# Designing a nanobody against a DUF1636 domain-containing protein

The site on this alphaproteobacterial protein posed a mixed chemical problem. A helix rich in alanine and threonine offered little for large side chains to grip, a neighboring strand presented both nonpolar groups and polar backbone, and charged residues dotted the surroundings. A nanobody had to cover this surface without burying polar groups unpaired.

Target sequence: MHTTLSICITCGMKQRDEQGNKLPNPESEKLAAATTTLLADTDIKVRLVRCISICDTPIAWALQHPQKHTSSFAPATTAEDLAATARAYHASPASKLPKKDMPPAIAPTIISRIPPTE

Starting nanobody: QVQLVESGGGLVQAGGSLRLSCGASGTSGRILNDGWYRQASGKQRELVASIDSDGRTLYADSVKGRFTISRDNAKNTVYLQMNSLKPEDTAVYYCKAYIFEYYPTYDYWGQGTQVTVSS

Predicted structure:
């Protein structure tokens, strides 16, 4: 079982291709690259995903683990804050990461914390 | 198909140097991050060094000051310069690339190259 950090690729984009799909946000790509580098010594999986429906406050991101609350956030702050939050989430024995264990800039950005289904 | 090919491994005396290369082919996507990992016999694969497209790096403590990761964006090639090699550096070295081609992004791994450091 592993922790996944998902970053929205389409968040904040208004431009569309000829099929009507939103173009990728270059800032999401940079954030994912930097966050991946900062977490390279862990088995935390960083991925880019299409819209998670929090598009008005770019960039949206989320942490997931099968046995923990799925936590979503917007806006993203720094790769350092995202990585630190992911490490704390991954290492925590708690299903819901206490706000005191987050970087100060992250706790105000919490959008949702959804209990695991199992 | 994305393929990563490592080269530059081999046998070297302690205190020596090697330079590993990893070339990426079969992709039209953007490589967002590259890494070198190693697996010694009977141990789990561990990070050696990682670099993103803006040059941000992360090194394992055991290699800081001795190893340098770099990349040539024009050639889609990542390098690991290994200096002051120790017998403890003996392992199979794997390159990894985090590539955005389409949706979603995935990690790709090379097949590995053996590095053996004799005392």
């Amino acid at each position: 079982m592993h922790t996944t950090l998902s970053i929205c690729i389409t968040c904040g984009m208004k431009q569309r291709d000829e099929q009507g799909n939103k173009l990728p946000n270059p800032e999401s790509e940079k954030l994912a690259a930097a966050t991946t580098t900062l977490l390279a010594d862990t088995d935390i999986k960083v991925r880019l995903v299409r819209c998670i429906s929090i598009c008005d406050t770019p960039i949206a991101w989320a942490l997931q683990h099968p046995q923990k609350h799925t936590s979503s956030f917007a806006p993203a702050t720094t790769a350092e804050d995202l990585a630190a939050t992911a490490r704390a989430y991954h290492a925590s024995p708690a299903s819901k990461l206490p706000k005191k264990d987050m970087p100060p800039a992250i706790a105000p950005t919490i959008i949702s914390r959804i209990p695991p289904t199992e | 198909q994305v393929q990563l090919v490592e080269s530059g491994g081999g046998l070297v005396q302690a205190g020596g140097s090697l330079r590993l290369s990893c070339g990426a082919s079969g992709t039209s996507g953007r490589i967002l991050n590259d890494g070198w990992y190693r697996q010694a016999s009977g141990k789990q694969r561990e990070l050696v060094a990682s670099i993103d497209s803006d040059g941000r790096t992360l090194y394992a403590d055991s290699v800081k000051g001795r190893f340098t990761i770099s990349r040539d964006n024009a050639k889609n090639t990542v390098y690991l310069q290994m200096n002051s090699l120790k017998p403890e550096d003996t392992a199979v070295y794997y390159c990894k690339a985090y590539i955005f081609e389409y949706y979603p992004t995935y990690d790709y791994w090379g097949q590995g190259t053996q590095v053996t450091v004799s005392s």

All structures and binding effects here came from computation, not experiment. Numbering runs sequentially along each chain, without an antibody scheme.

Initially, the binder's CDR1 and CDR2 loops lay against the target helix, CDR3 reached the strand around target L48, and framework residues Y37 and L47 met the target's A40 loop. Each trial made swaps in the baseline, the best design up to that point.

## Trial 1: D52S and T57P

Together, the CDR2 swaps D52S and T57P were predicted to destabilize the complex. Binder D52 had rested on target A33 and hydrogen-bonded through its backbone to target T37, which binder T57 only grazed. The variant could not be docked reliably. Proline's backbone restriction may have distorted the loop, but either swap could have been responsible.

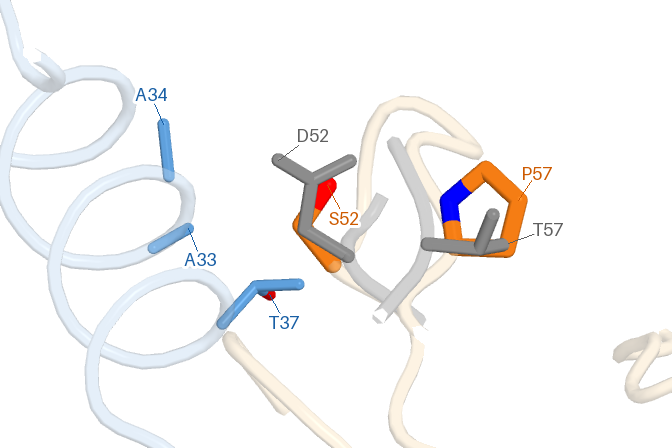
D52S and T57P near target A33, A34 and T37, with old side chains gray, new ones orange and target residues blue. In every panel, a dashed line is a polar contact in that particular model; a bond that most other predictions lack is treated as absent in the text.

## Trial 2: S28D and S53T

S28D in CDR1 and S53T in CDR2 were predicted to stabilize the complex, and both entered the baseline. Neither new residue touched the target consistently, and binder S53 had merely brushed target A33. The contacts did not explain the gain.

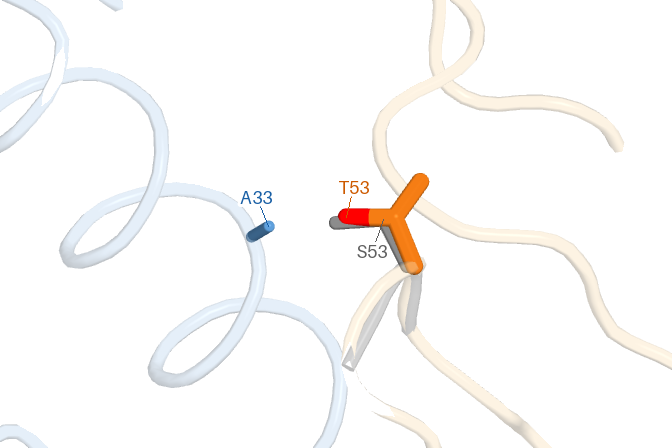
S53T beside target A33.

## Trial 3: F100L and P104Y

A large stabilization was predicted for F100L and P104Y in CDR3, and both were carried forward. Binder L100 kept phenylalanine's contacts with target E29 and L48 while trading P24 for I9. Binder Y104 lay against target V49 and R50, whereas proline had only skimmed L48.

Neighboring binder Y103 left target V49, gained T10 and P24, and hydrogen-bonded to the K22 backbone. The loop apparently settled into a better fit, though neither swap could be credited alone.

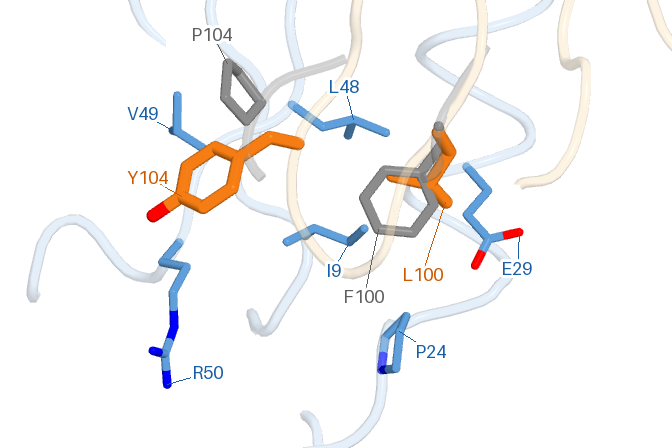
F100L and P104Y with target I9, P24, E29, L48, V49 and R50.

## Trial 4: L32F

L32F in CDR1 was predicted to destabilize the complex greatly. The ring added target A32 to leucine's contact with A33, but binder Y98 lost its packing and hydrogen bond at target V46, and binder Y103 left target P24. Extra bulk against the helix may have displaced CDR3.

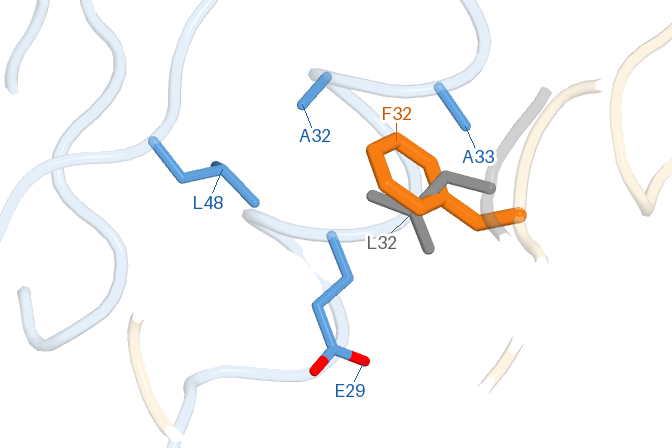
L32F among target E29, A32, A33 and L48.

## Trial 5: D52F and L58S

With D52F and L58S in CDR2, the predicted complex was much less stable. Binder D52 had contacted target A33, and binder L58 had covered target A40 and D41. No dependable binding geometry emerged, so crowding by phenylalanine and loss of leucine's nonpolar surface both remained possible causes.

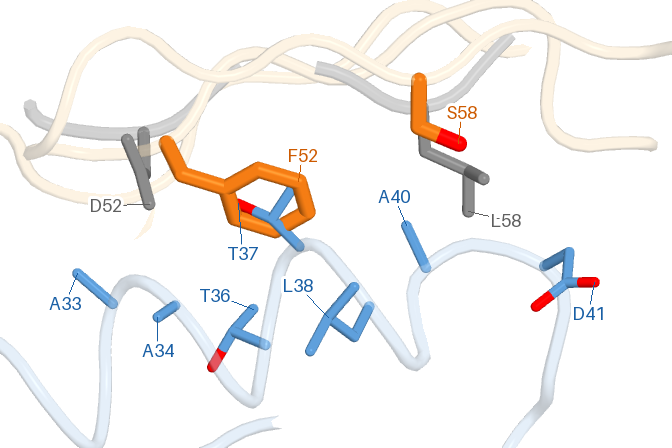
D52F and L58S overlaid on the earlier design's pose, near target A33, T37, A40 and D41.

## Trial 6: T105S

T105S in CDR3 left predicted stability about the same, so the baseline kept threonine. Serine preserved the packing and backbone hydrogen bond at target L48, while binder Y103 picked up target N21. Threonine's methyl group appeared dispensable.

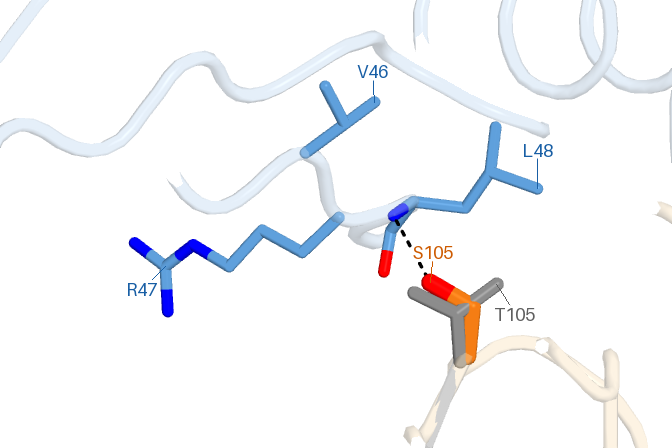
T105S alongside target V46, R47 and L48.

## Trial 7: R30T and R56S

Pairing R30T in CDR1 with R56S in CDR2 was predicted to be strongly destabilizing. The binder's arginines had formed salt bridges, R30 with target E29 and R56 with target E80, and R56 had also lain across target A34, T37 and L38. The variant's placement was uncertain, but two short polar side chains probably could not replace both charge and packing.

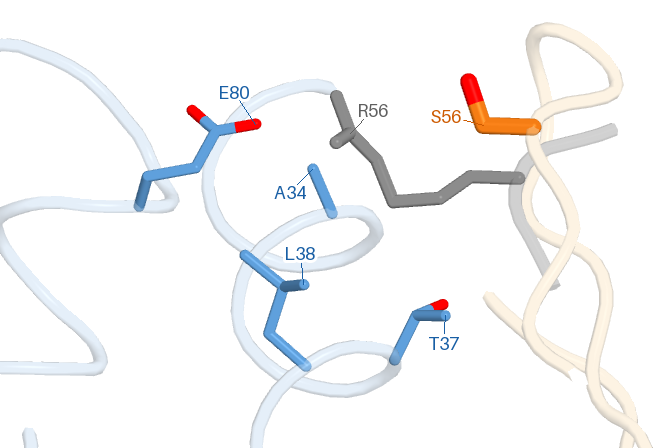
R56S near target A34, T37, L38 and E80.

## Trial 8: R56I

R56I was predicted neither to stabilize nor to destabilize the complex appreciably, and was not retained. Isoleucine kept target A34 and L38 but gave up T37 and the E80 salt bridge. Binder D52 gained a hydrogen bond to the target A34 backbone, while binder L58 and Y104 lost contacts. Nonpolar packing seemed sufficient at position 56.

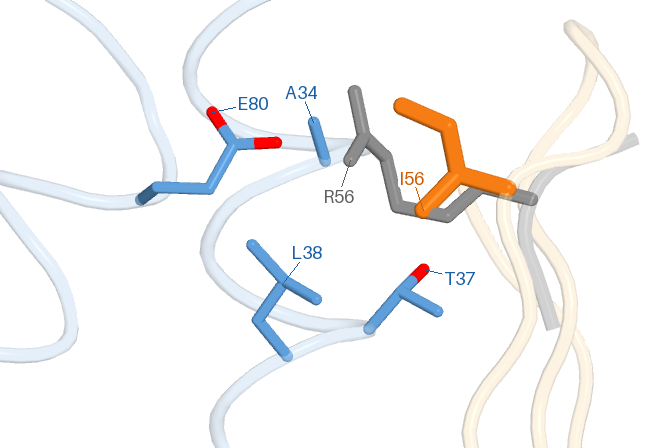
R56I with target A34, T37, L38 and E80.

## Trial 9: Y98V and Y102N

The CDR3 swaps Y98V and Y102N made little difference to predicted stability, and the baseline stood. Binder Y98 had packed against target A32, T36 and V46 and hydrogen-bonded to the V46 backbone, whereas valine just reached T36. Position 102 lost a marginal contact with target I9. Why these losses cost so little was unclear.

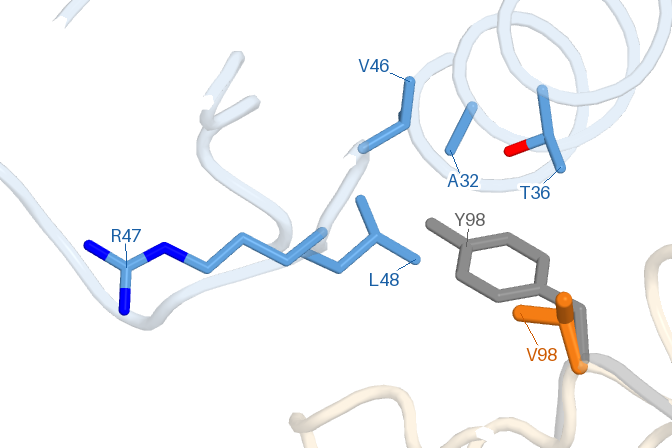
Y98V facing target A32, T36, V46, R47 and L48.

## Trial 10: L100E

For L100E, the prediction was severe destabilization. Leucine had nestled among target I9, E29 and L48, and the variant found no convincing position on the target. A carboxylate here would probably shed water to enter nonpolar surroundings while also being repelled by E29.

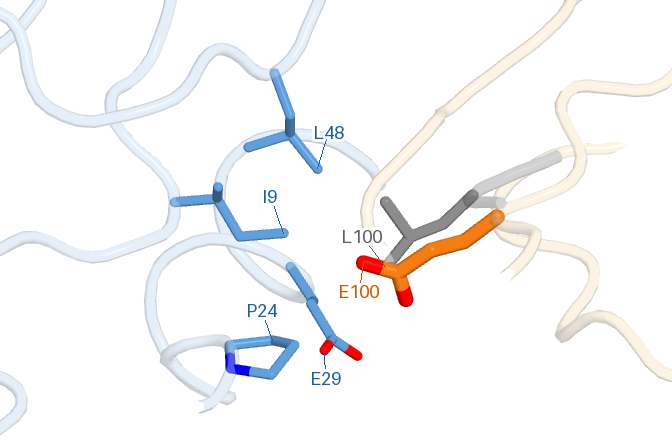
L100E overlaid on the earlier design's pose, among target I9, P24, E29 and L48.

## Trial 11: L32V and Y104Q

L32V and Y104Q were predicted to destabilize the complex substantially. The shorter valine hardly reached target A33, and glutamine exchanged tyrosine's packing on target V49 and R50 for a glancing contact with L48. Thinner packing at either position could have explained the loss.

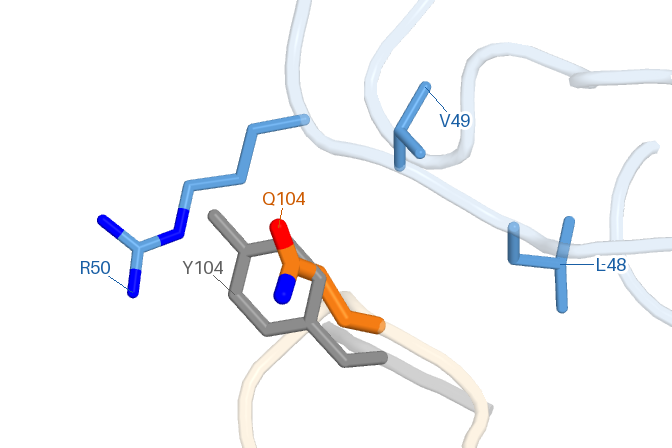
Y104Q beside target L48, V49 and R50.

## Trial 12: L58I and Y103W

Predicted stability fell with L58I and Y103W. Binder residue 58 shifted from target A40 and D41 to T37. Tryptophan kept tyrosine's packing partners and added target N21, K22 and L23, but lacked the hydrogen bond to the K22 backbone. Binder Y104 also left target V49. The broader ring apparently did not offset these changes.

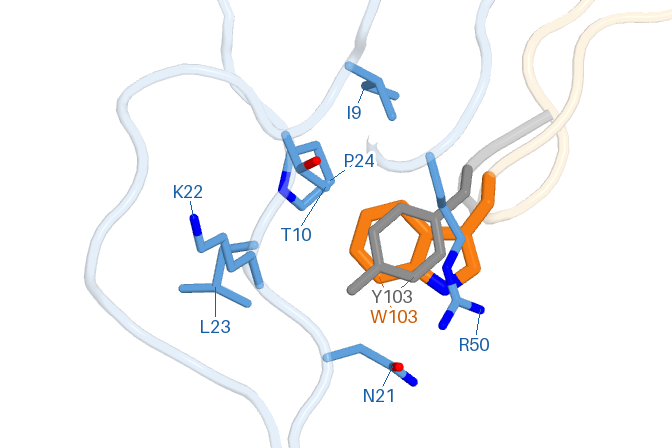
Y103W amid target I9, T10, N21, K22, L23, P24 and R50.

## Trial 13: R30M and Y103P

The combination of R30M and Y103P was predicted to destabilize the complex. Methionine touched target E29 without a salt bridge, and proline retained only target R50. Binder Y102 took over the contacts with target I9, P24 and the K22 backbone, suggesting that this patch suited tyrosine. However, binder Y104 lost target V49 and R50, and binder L58 lost target A40.

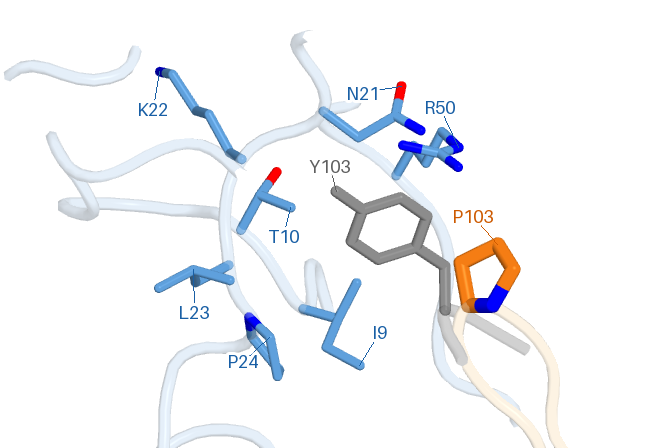
Y103P with target I9, T10, K22, P24 and R50.

## Trial 14: L100I and T105I

L100I and T105I brought a large predicted destabilization. Binder I100 no longer reached target I9. Binder I105 packed against target R47 and L48 but lost the hydrogen bond to the L48 backbone, consistent with removing a hydroxyl. Binder Y98's hydrogen bond to target V46 also disappeared, as did contacts from binder L32 and L58.

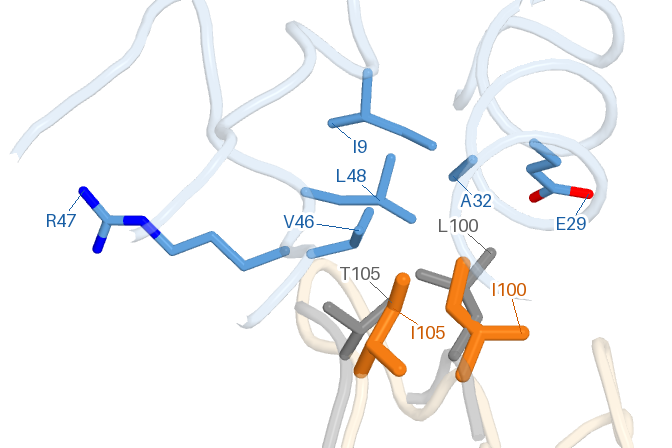
L100I and T105I near target I9, E29, R47 and L48.

## Trial 15: D52V

On its own, D52V was predicted to destabilize the complex sharply. Valine added target T37 to the existing A33 contact, but binder R56 lost target T37 and L38, and binder Y104 lost target V49. Aspartate may have helped organize CDR2, which would also fit the losses in the trials containing serine or phenylalanine here.

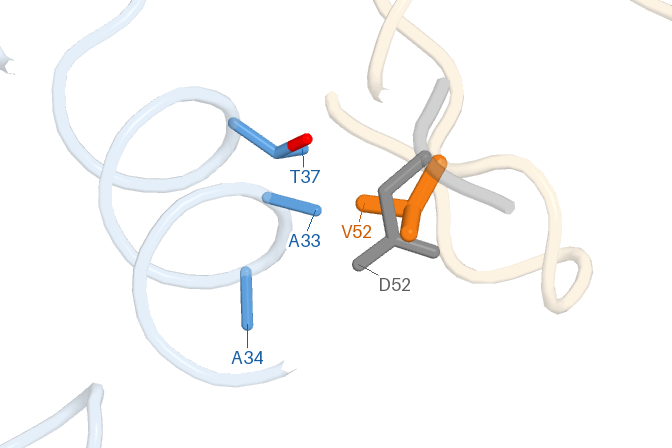
D52V against target A33, A34 and T37.

## Trial 16: N33A

N33A in the binder's CDR1 was predicted to stabilize the complex and joined the baseline. Asparagine had packed against target T36 and hydrogen-bonded to T37, whereas alanine only brushed target A33, T36 and T37. Binder S50 now packed against T37 and hydrogen-bonded to its backbone, although binder R56 left T37 and L58 left target A40. The smaller side chain may have let the helix settle closer to S50.

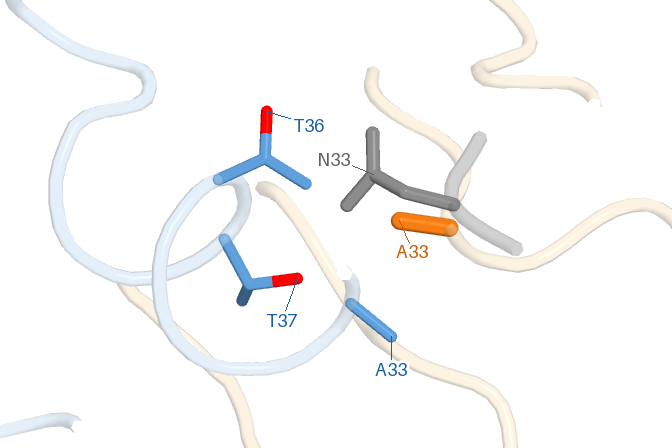
Binder swap N33A opposite target A33, T36 and T37.

## Trial 17: Y98S and Y103Q

Y98S with Y103Q was predicted to destabilize the complex considerably. Serine retained only a faint contact with target T36. Glutamine packed against and hydrogen-bonded to target R50 but abandoned I9, T10, K22 and P24. Binder T105 lost its packing on target L48, while small gains appeared along the helix. The earlier tolerance of Y98V cast suspicion on Y103Q, but serine is not valine, so the cause remained open.

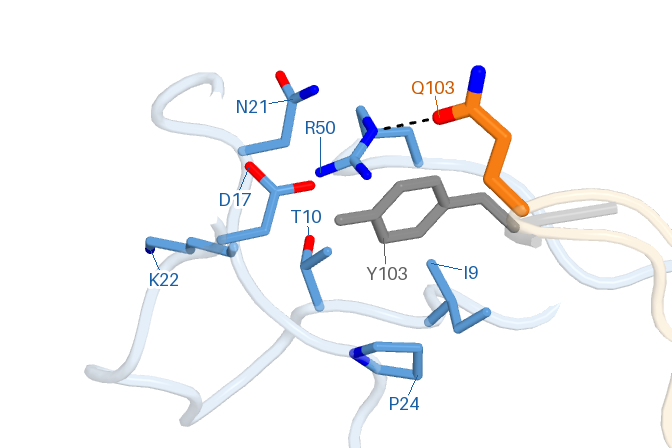
Y103Q near target I9, T10, K22, P24 and R50.

## What this target wants from a binder

The best design came from trial 16 and carried S28D, N33A, S53T, F100L and P104Y. Its interface was modelled with confidence, and it was predicted to form a far more stable complex than the starting nanobody.

Final nanobody: QVQLVESGGGLVQAGGSLRLSCGASGTDGRILADGWYRQASGKQRELVASIDTDGRTLYADSVKGRFTISRDNAKNTVYLQMNSLKPEDTAVYYCKAYILEYYYTYDYWGQGTQVTVSS

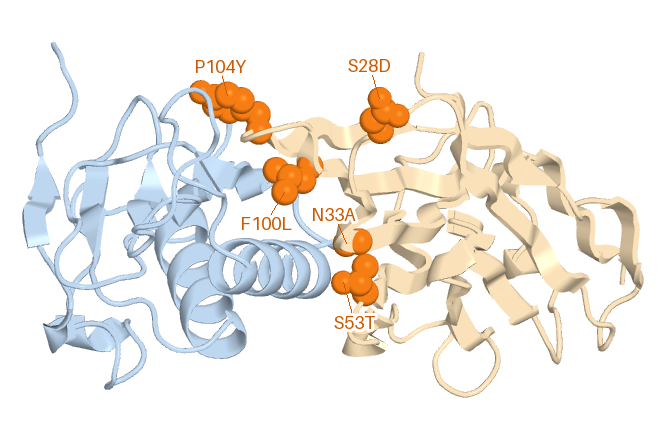
The final complex, with the target pale blue, the binder pale orange and side chains that differ from the start as orange spheres.

In CDR3, the predictions favored leucine at 100 against target I9 and E29, tyrosine at 103 reaching the target K22 backbone, tyrosine at 104 against target R50, and a small hydroxyl side chain at 105 beside target L48. Much of this evidence came from paired swaps.

Along the helix, they favored leucine at binder position 32, alanine at 33 and aspartate at 52, with S50 meeting target T37. Designs keeping binder R30 and L58 fared better, though neither was tested alone. Position 56 accepted arginine or isoleucine, and Y98 appeared less essential than its contacts suggested.

The predictions disfavored negative charge at 100, an aromatic ring at 32 and valine at 52. Added local contacts were a poor bargain when they came with lost packing or backbone hydrogen bonds elsewhere.